# Mutations at a nanobody interface with a DUF1801 protein

The site on this DUF1801 domain-containing protein from Chitinophagaceae poses a problem of mixed chemistry. Its strands present isoleucines and aromatic rings beside a lysine, while the neighbouring loops offer glutamine, serine and backbone groups. A binder has to cover nonpolar surface without stranding polar groups that lack a hydrogen-bond partner.

Target sequence: MAKLTQEDLLNIFNELKKIISPYRKGNMHPRIDIQGKYDLWAEKEVEVEGRKMDAVYFCGLIIQSSYVGFYFMPVYARPEMKAELAPELVKCLKGKSCFHMKTADKEMMKHVKDAMKKGYDMYKKMGWY

Starting nanobody: QVQLQESGGGLVQAGGSLRLSCKASGITVSDYNMTWYRQAPGKERELVALILTPGFTSTVDSVKGRFTISRDNVQNTVYLEMNNLKPEDTAVYYCNAQDDDDGISYWGQGTQVTVSS

Modelled complex:
Amino acid sequence: MAKLTQEDLLNIFNELKKIISPYRKGNMHPRIDIQGKYDLWAEKEVEVEGRKMDAVYFCGLIIQSSYVGFYFMPVYARPEMKAELAPELVKCLKGKSCFHMKTADKEMMKHVKDAMKKGYDMYKKMGWY
Amino acid sequence: QVQLQESGGGLVQAGGSLRLSCKASGITVSDYNMTWYRQAPGKERELVALILTPGFTSTVDSVKGRFTISRDNVQNTVYLEMNNLKPEDTAVYYCNAQDDDDGISYWGQGTQVTVSS
């Protein structure tokens, strides 16, 4: 795979943000919304594993040296969700919640769109939204 | 232990310039996402500019073309160069270092910038 330029990384970031930003609704708000870094937080007091929290982190995007980091907390909160996601997307997952995104191709963006819907539905069922 | 120390604030007339510095110890600035925030009286703290680990920089629209963020890895320091200052830029400016993996933030004490009309 050829080395990604800053322009490539910006394009990947922008395409991911197009998929993520429509979830800015209700209690779901960004705390950071700037070129190169974006996030969404469920700004609702909830109880997670017996602890009260003022907000729950949902997802985030950040440009890194060789990839765009797509942090997706539903996979962290419910690891079995990985079996519901496209294998191509799961291959990008490093650690518990960060997908290292190196392409903005149509099929990968379709997989991200599917993951976002599933994660949002999970947050809603858990009462975190 | 991590410390961020801002300096370079002060009183300046509208149209003037200032350069803020954020000197870090206990971390290497190029390993962290470094951000300048500001907080005006009675307002929430707001993001102004950031420089990410690969060196990518970005500024909010209200300061675009006037403010420039940079870093000097040798001096372990991040700068905010502010030009064509306006009264609306009056605020306490804070430096923030954030680890991408765990989201832990370190904050400086802040430096006051006052722009007189």

Binding was never measured; all structures and effects described here were computed. Residues were numbered sequentially along each chain, without an antibody numbering scheme. Each candidate was made from the best design so far, the incumbent, and compared with it.

## The CDR2 face and position 100 of CDR3

S58E in CDR2 was a predicted loss. The binder's S58 had rested against target I34 and Q35 and hydrogen-bonded to the Q35 backbone. The glutamate candidate could not be docked reliably. A longer, charged side chain probably could not reproduce that short-range bond.

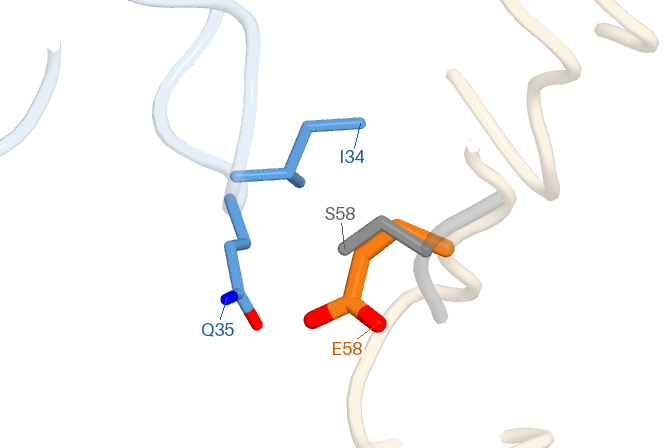
S58E beside target I34 and Q35, with the old side chain gray, the new one orange and target residues blue. Each close-up shows one of several predicted models, with close polar atoms joined by dashes; the text counts only contacts that most of the models share.

D100H in CDR3 was expected to hurt. The aspartate had touched and hydrogen-bonded to target Q64, with a backbone hydrogen bond to target Y71. Histidine removed the charge and added a ring, but its placement was too uncertain to show which mattered.

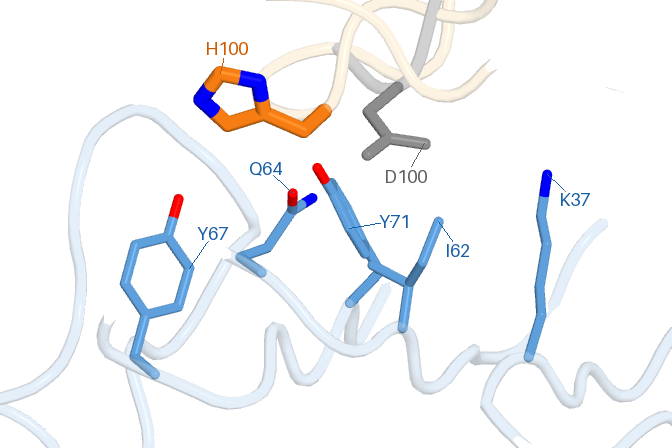
D100H with target K37, I62, Q64, Y67 and Y71.

With P54N, the nanobody was expected to be a weaker binder. This CDR2 proline had leaned on the target loop at Q64 and S65. No dependable complex emerged with asparagine, whose polar amide may have been a poor substitute for a compact nonpolar contact.

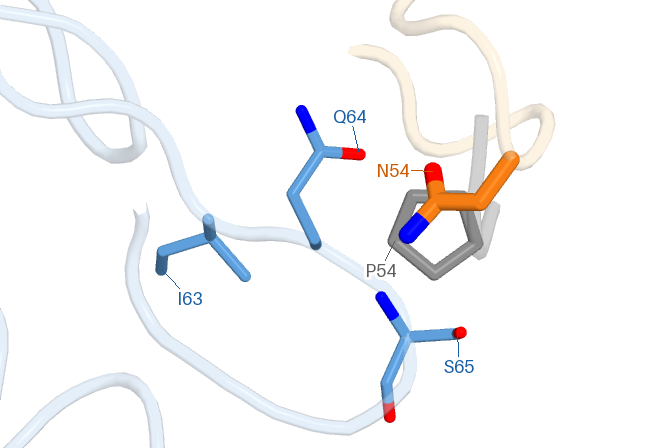
P54N near target I63, Q64 and S65.

F56S, also in CDR2, gave a predicted loss. The phenylalanine had covered target L10, on a helix, and the loop residues Q35 and G36. Serine was presumably too small and polar to span that surface, and the binding mode became uncertain.

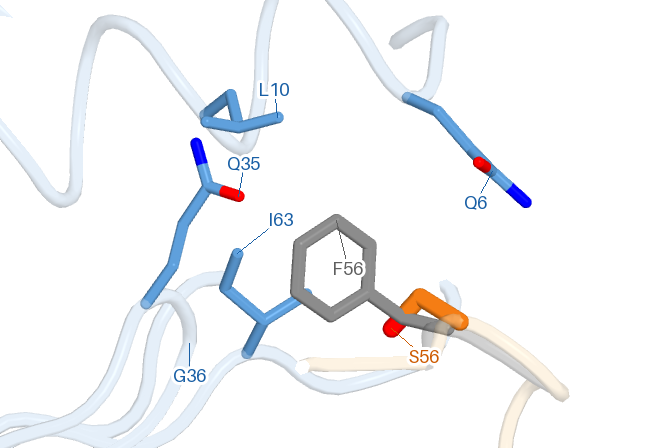
F56S, laid onto the earlier design's pose, with target Q6, L10, Q35, G36 and I63.

L50P was expected to weaken binding. The CDR2 leucine had made a hydrophobic contact with target I34, and the model could not settle the proline candidate on the target. Proline has less reach and no backbone NH, so it may have disturbed both the contact and the binder's own strand.

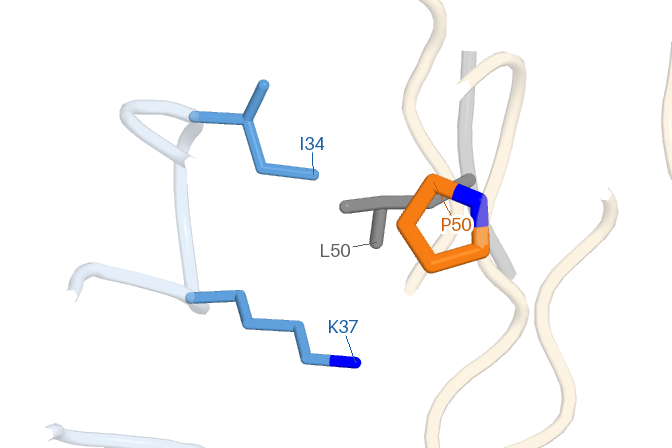
L50P beside target I34 and K37.

S58G produced a predicted loss. Glycine removed the side chain that met target I34 and Q35, including the hydroxyl available to the Q35 backbone, and no trustworthy pose remained. Together with S58E, this suggested a need for a small hydrogen-bonding group.

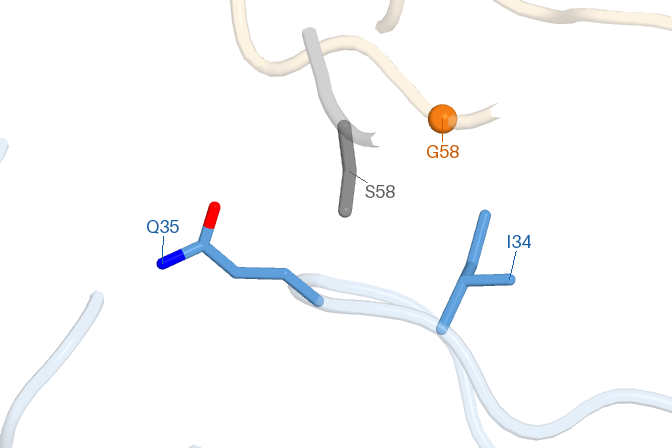
S58G with target I34 and Q35.

D100G left predicted binding about unchanged, and the starting design stayed the incumbent. Glycine could not keep the aspartate's side-chain contacts with target Q64, which suggested that they were worth little at this stage. The candidate's pose was uncertain, however, so that reading was tentative.

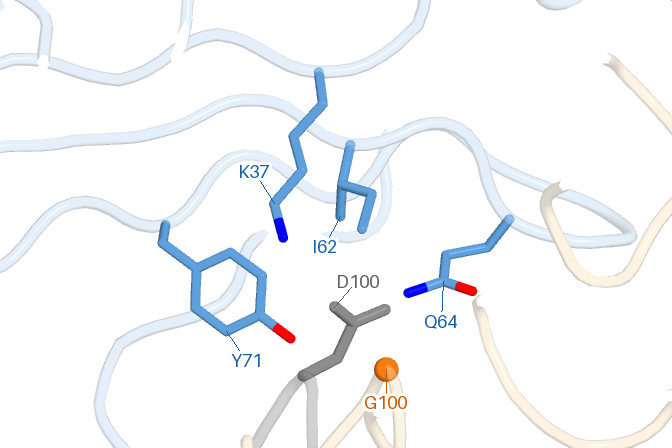
D100G among target K37, I62, Q64 and Y71.

## CDR1 and CDR3 around the target strands

N33W in CDR1 was expected to hurt. The asparagine had only grazed target I62. Tryptophan offered much more nonpolar surface but yielded no reliable complex, possibly because its double ring did not fit the space.

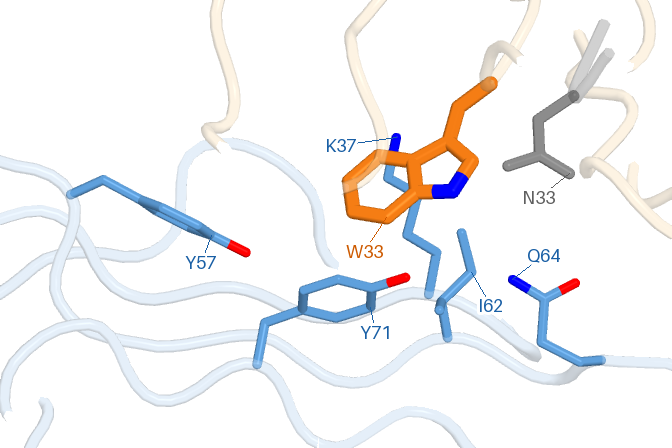
N33W with target K37, Y57, I62, Q64 and Y71.

D102R in CDR3 brought a predicted gain and was carried forward. Neither the aspartate nor the arginine touched the target consistently. Nearby, binder D100 gained a salt bridge to target K37, and binder D101 a hydrogen bond to target Y71. Reversing one charge in a run of aspartates may have eased repulsion within the loop and let these neighbours reposition.

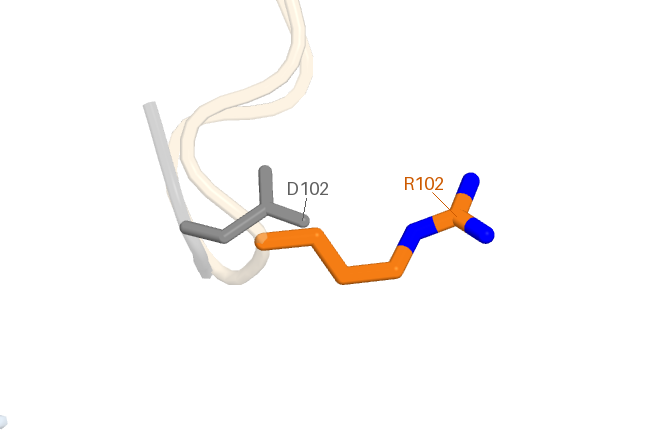
D102R, with no target residue close enough to be drawn.

D100T, made on this new incumbent, was a large predicted loss. Neutral threonine could not maintain the salt bridge to target K37, and the candidate had no well-defined pose. The contrast with D100G suggested that the aspartate mattered more once it had a charged partner, although threonine's branched shape may also have contributed.

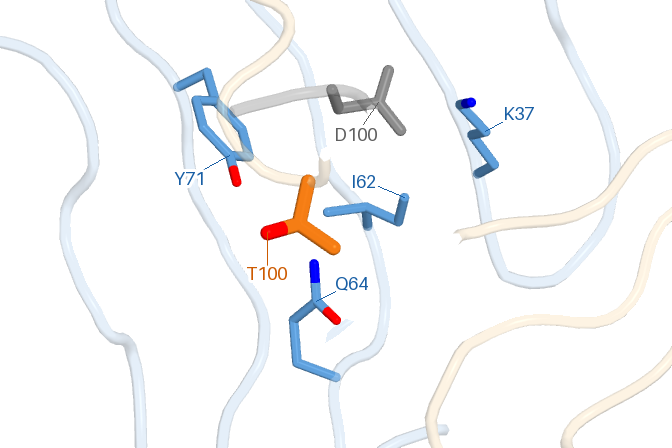
D100T with target K37, I62, Q64 and Y71.

## Contacts with the target loops

P54A was expected to help, and the candidate became the incumbent. Like proline, alanine sat against target Q64 and S65. Binder L50 additionally reached target K37 and binder F56 reached target Q6, while binder L52 lost contact with target G36. Removing the proline ring may have let CDR2 settle differently. Since asparagine had been a predicted loss in the starting design, staying small and nonpolar probably mattered too.

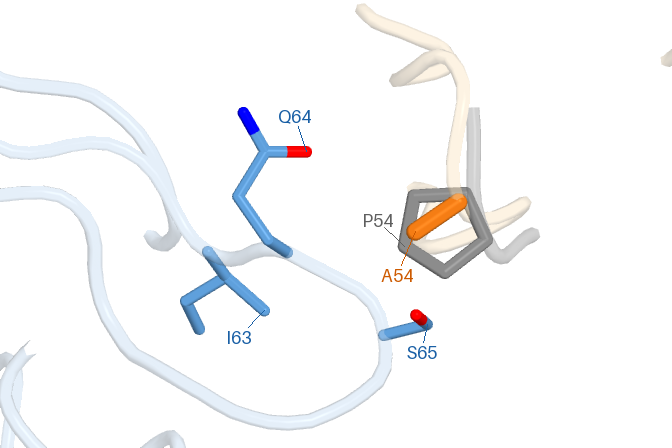
P54A beside target I63, Q64 and S65.

On this background, S58G was expected to give a much weaker binder. The serine had kept its contacts with target I34 and Q35 and its bond to the Q35 backbone. Without it, the complex again could not be modelled with confidence.

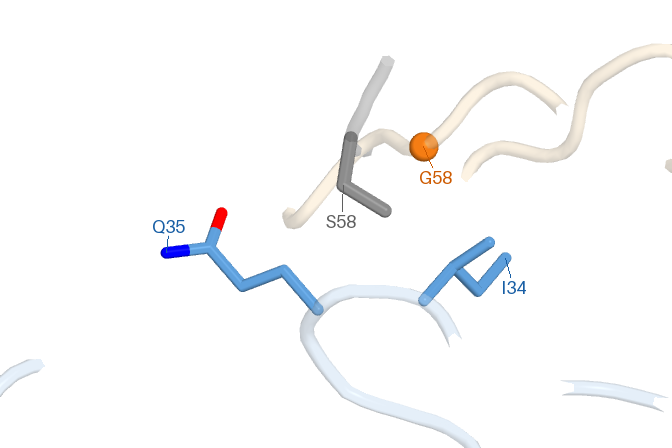
S58G near target I34 and Q35.

D100E was a predicted loss. The salt bridge to target K37 disappeared. The longer glutamate instead lay against target Q64 and S65, hydrogen-bonded to S65 and its backbone, and made backbone hydrogen bonds to target Q64 and Y71. Binder N33 gained a hydrogen bond to target Q64, and the A54 backbone one to target Q6, but A54 lost its packing on Q64 and D101 its bond to Y71. The new polar contacts apparently did not compensate, so keeping the charge was not enough.

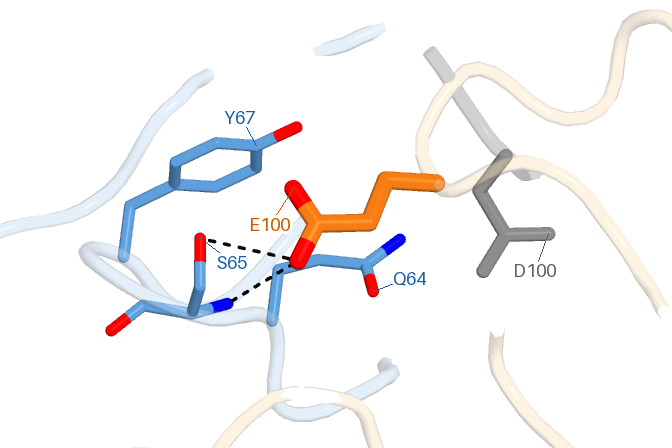
D100E, with the old binder laid onto the new pose, near target Q64, S65 and Y67.

## The region of target K37 and the flanks of CDR2

The candidate combining T59S in CDR2 with D99K in CDR3 was expected to be a stronger binder, and both mutations were kept. Position 59 only brushed target I34 before and after, and position 99 had no persistent contact with either side chain. The salt bridge to target K37 passed from binder D100 to D101. That aspartate also exchanged its hydrogen bond to target Y71 for one to Y57 and came close to the like-charged target D39. CDR3 appeared to have shifted, but neither mutation could be credited alone.

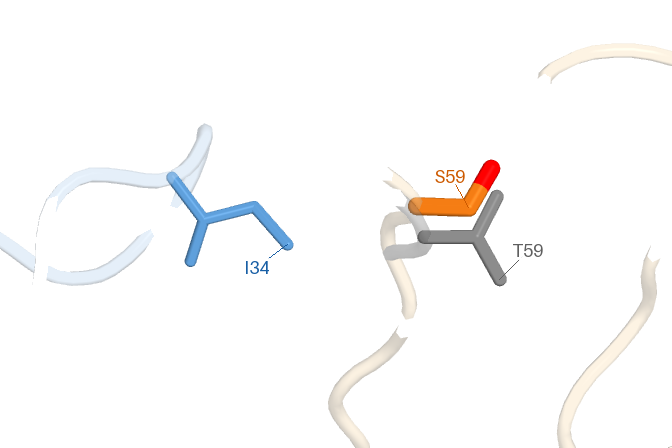
T59S beside target I34.

N33H gave a predicted gain and joined the incumbent. Asparagine had made only glancing contact with target K37 and I62, whereas histidine packed against both. Binder D101 traded its salt bridge to K37 for a backbone hydrogen bond, gained packing on target Y71 and was no longer close to target D39. A single ring seemed to fill space that tryptophan had probably overfilled, and reduced charge repulsion may have contributed.

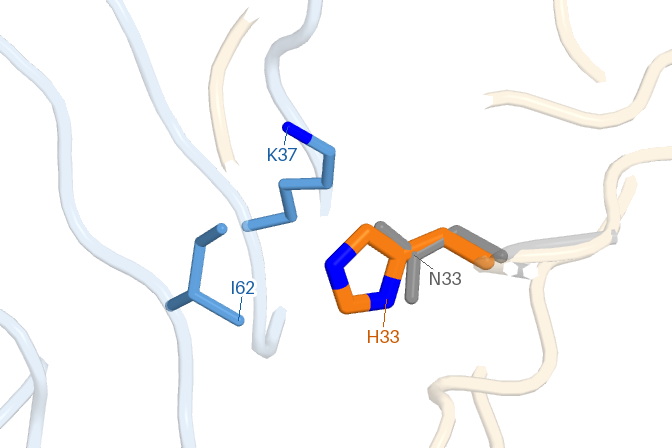
N33H with target K37 and I62.

T57I in CDR2 was expected to hurt. Neither side chain had a lasting contact with the target. Binder A54 gained packing on target S65, but D101 lost its backbone hydrogen bond to target K37. The effect was presumably indirect, and the contacts did not establish its cause.

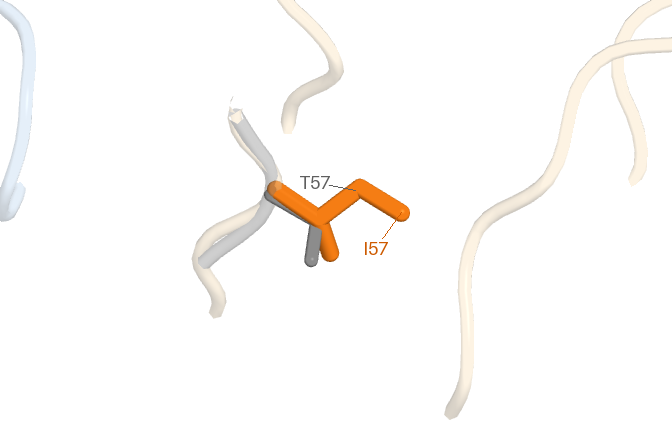
T57I, with no target residue near enough to be shown.

Applied to the H33 incumbent, S58G was a large predicted loss. Glycine again gave up the packing on target I34 and Q35 and the bond to the Q35 backbone, leaving no credible pose. The accumulated mutations had apparently not made the serine dispensable.

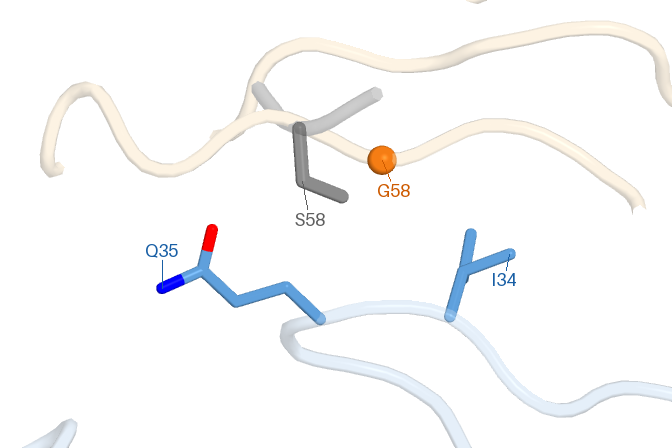
S58G alongside target I34 and Q35.

## The resulting interface

The best design carried N33H, P54A, T59S, D99K and D102R. It was expected to be a far stronger binder than the starting nanobody, and its interface was modelled with confidence.

Final nanobody: QVQLQESGGGLVQAGGSLRLSCKASGITVSDYHMTWYRQAPGKERELVALILTAGFTSSVDSVKGRFTISRDNVQNTVYLEMNNLKPEDTAVYYCNAQKDDRGISYWGQGTQVTVSS

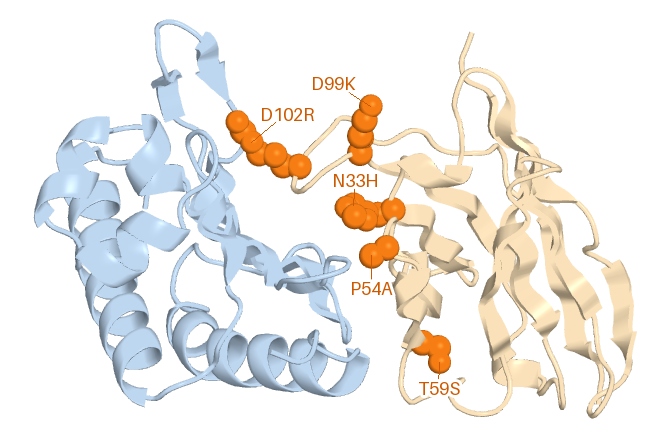
The whole final complex, with the target pale blue, the binder pale orange and side chains that differ from the start shown as orange spheres.

The predictions favored a largely nonpolar face over the target's strands and adjoining loop. Binder L47 covered target I32 and I34, L50 met I34 and K37, L52 lay across G36, K37, I62 and I63, and F56 spanned Q6, Q35, G36 and I63. Of these, only L50 and F56 were mutated, and the models disfavored proline and serine there, respectively.

Elsewhere, the predictions favored closely matched sizes: serine at 58 to reach the target's Q35 backbone, alanine at 54 against target Q64, and histidine at 33 against target K37 and I62. They argued against glycine or glutamate at 58, asparagine at 54, tryptophan at 33 and isoleucine at 57.

In CDR3, the predictions favored a less acidic loop that retained D101, which hydrogen-bonded to target K37 and Y57 and packed on Y57 and Y71. R102, initially without a consistent contact, ended up against target W41, Y57 and M73, a surface suited to its long side chain. No replacement for D100 was expected to help, although its salt bridge did not persist. Overall, the models favored packing and hydrogen bonds around target K37, with no requirement for a salt bridge to it.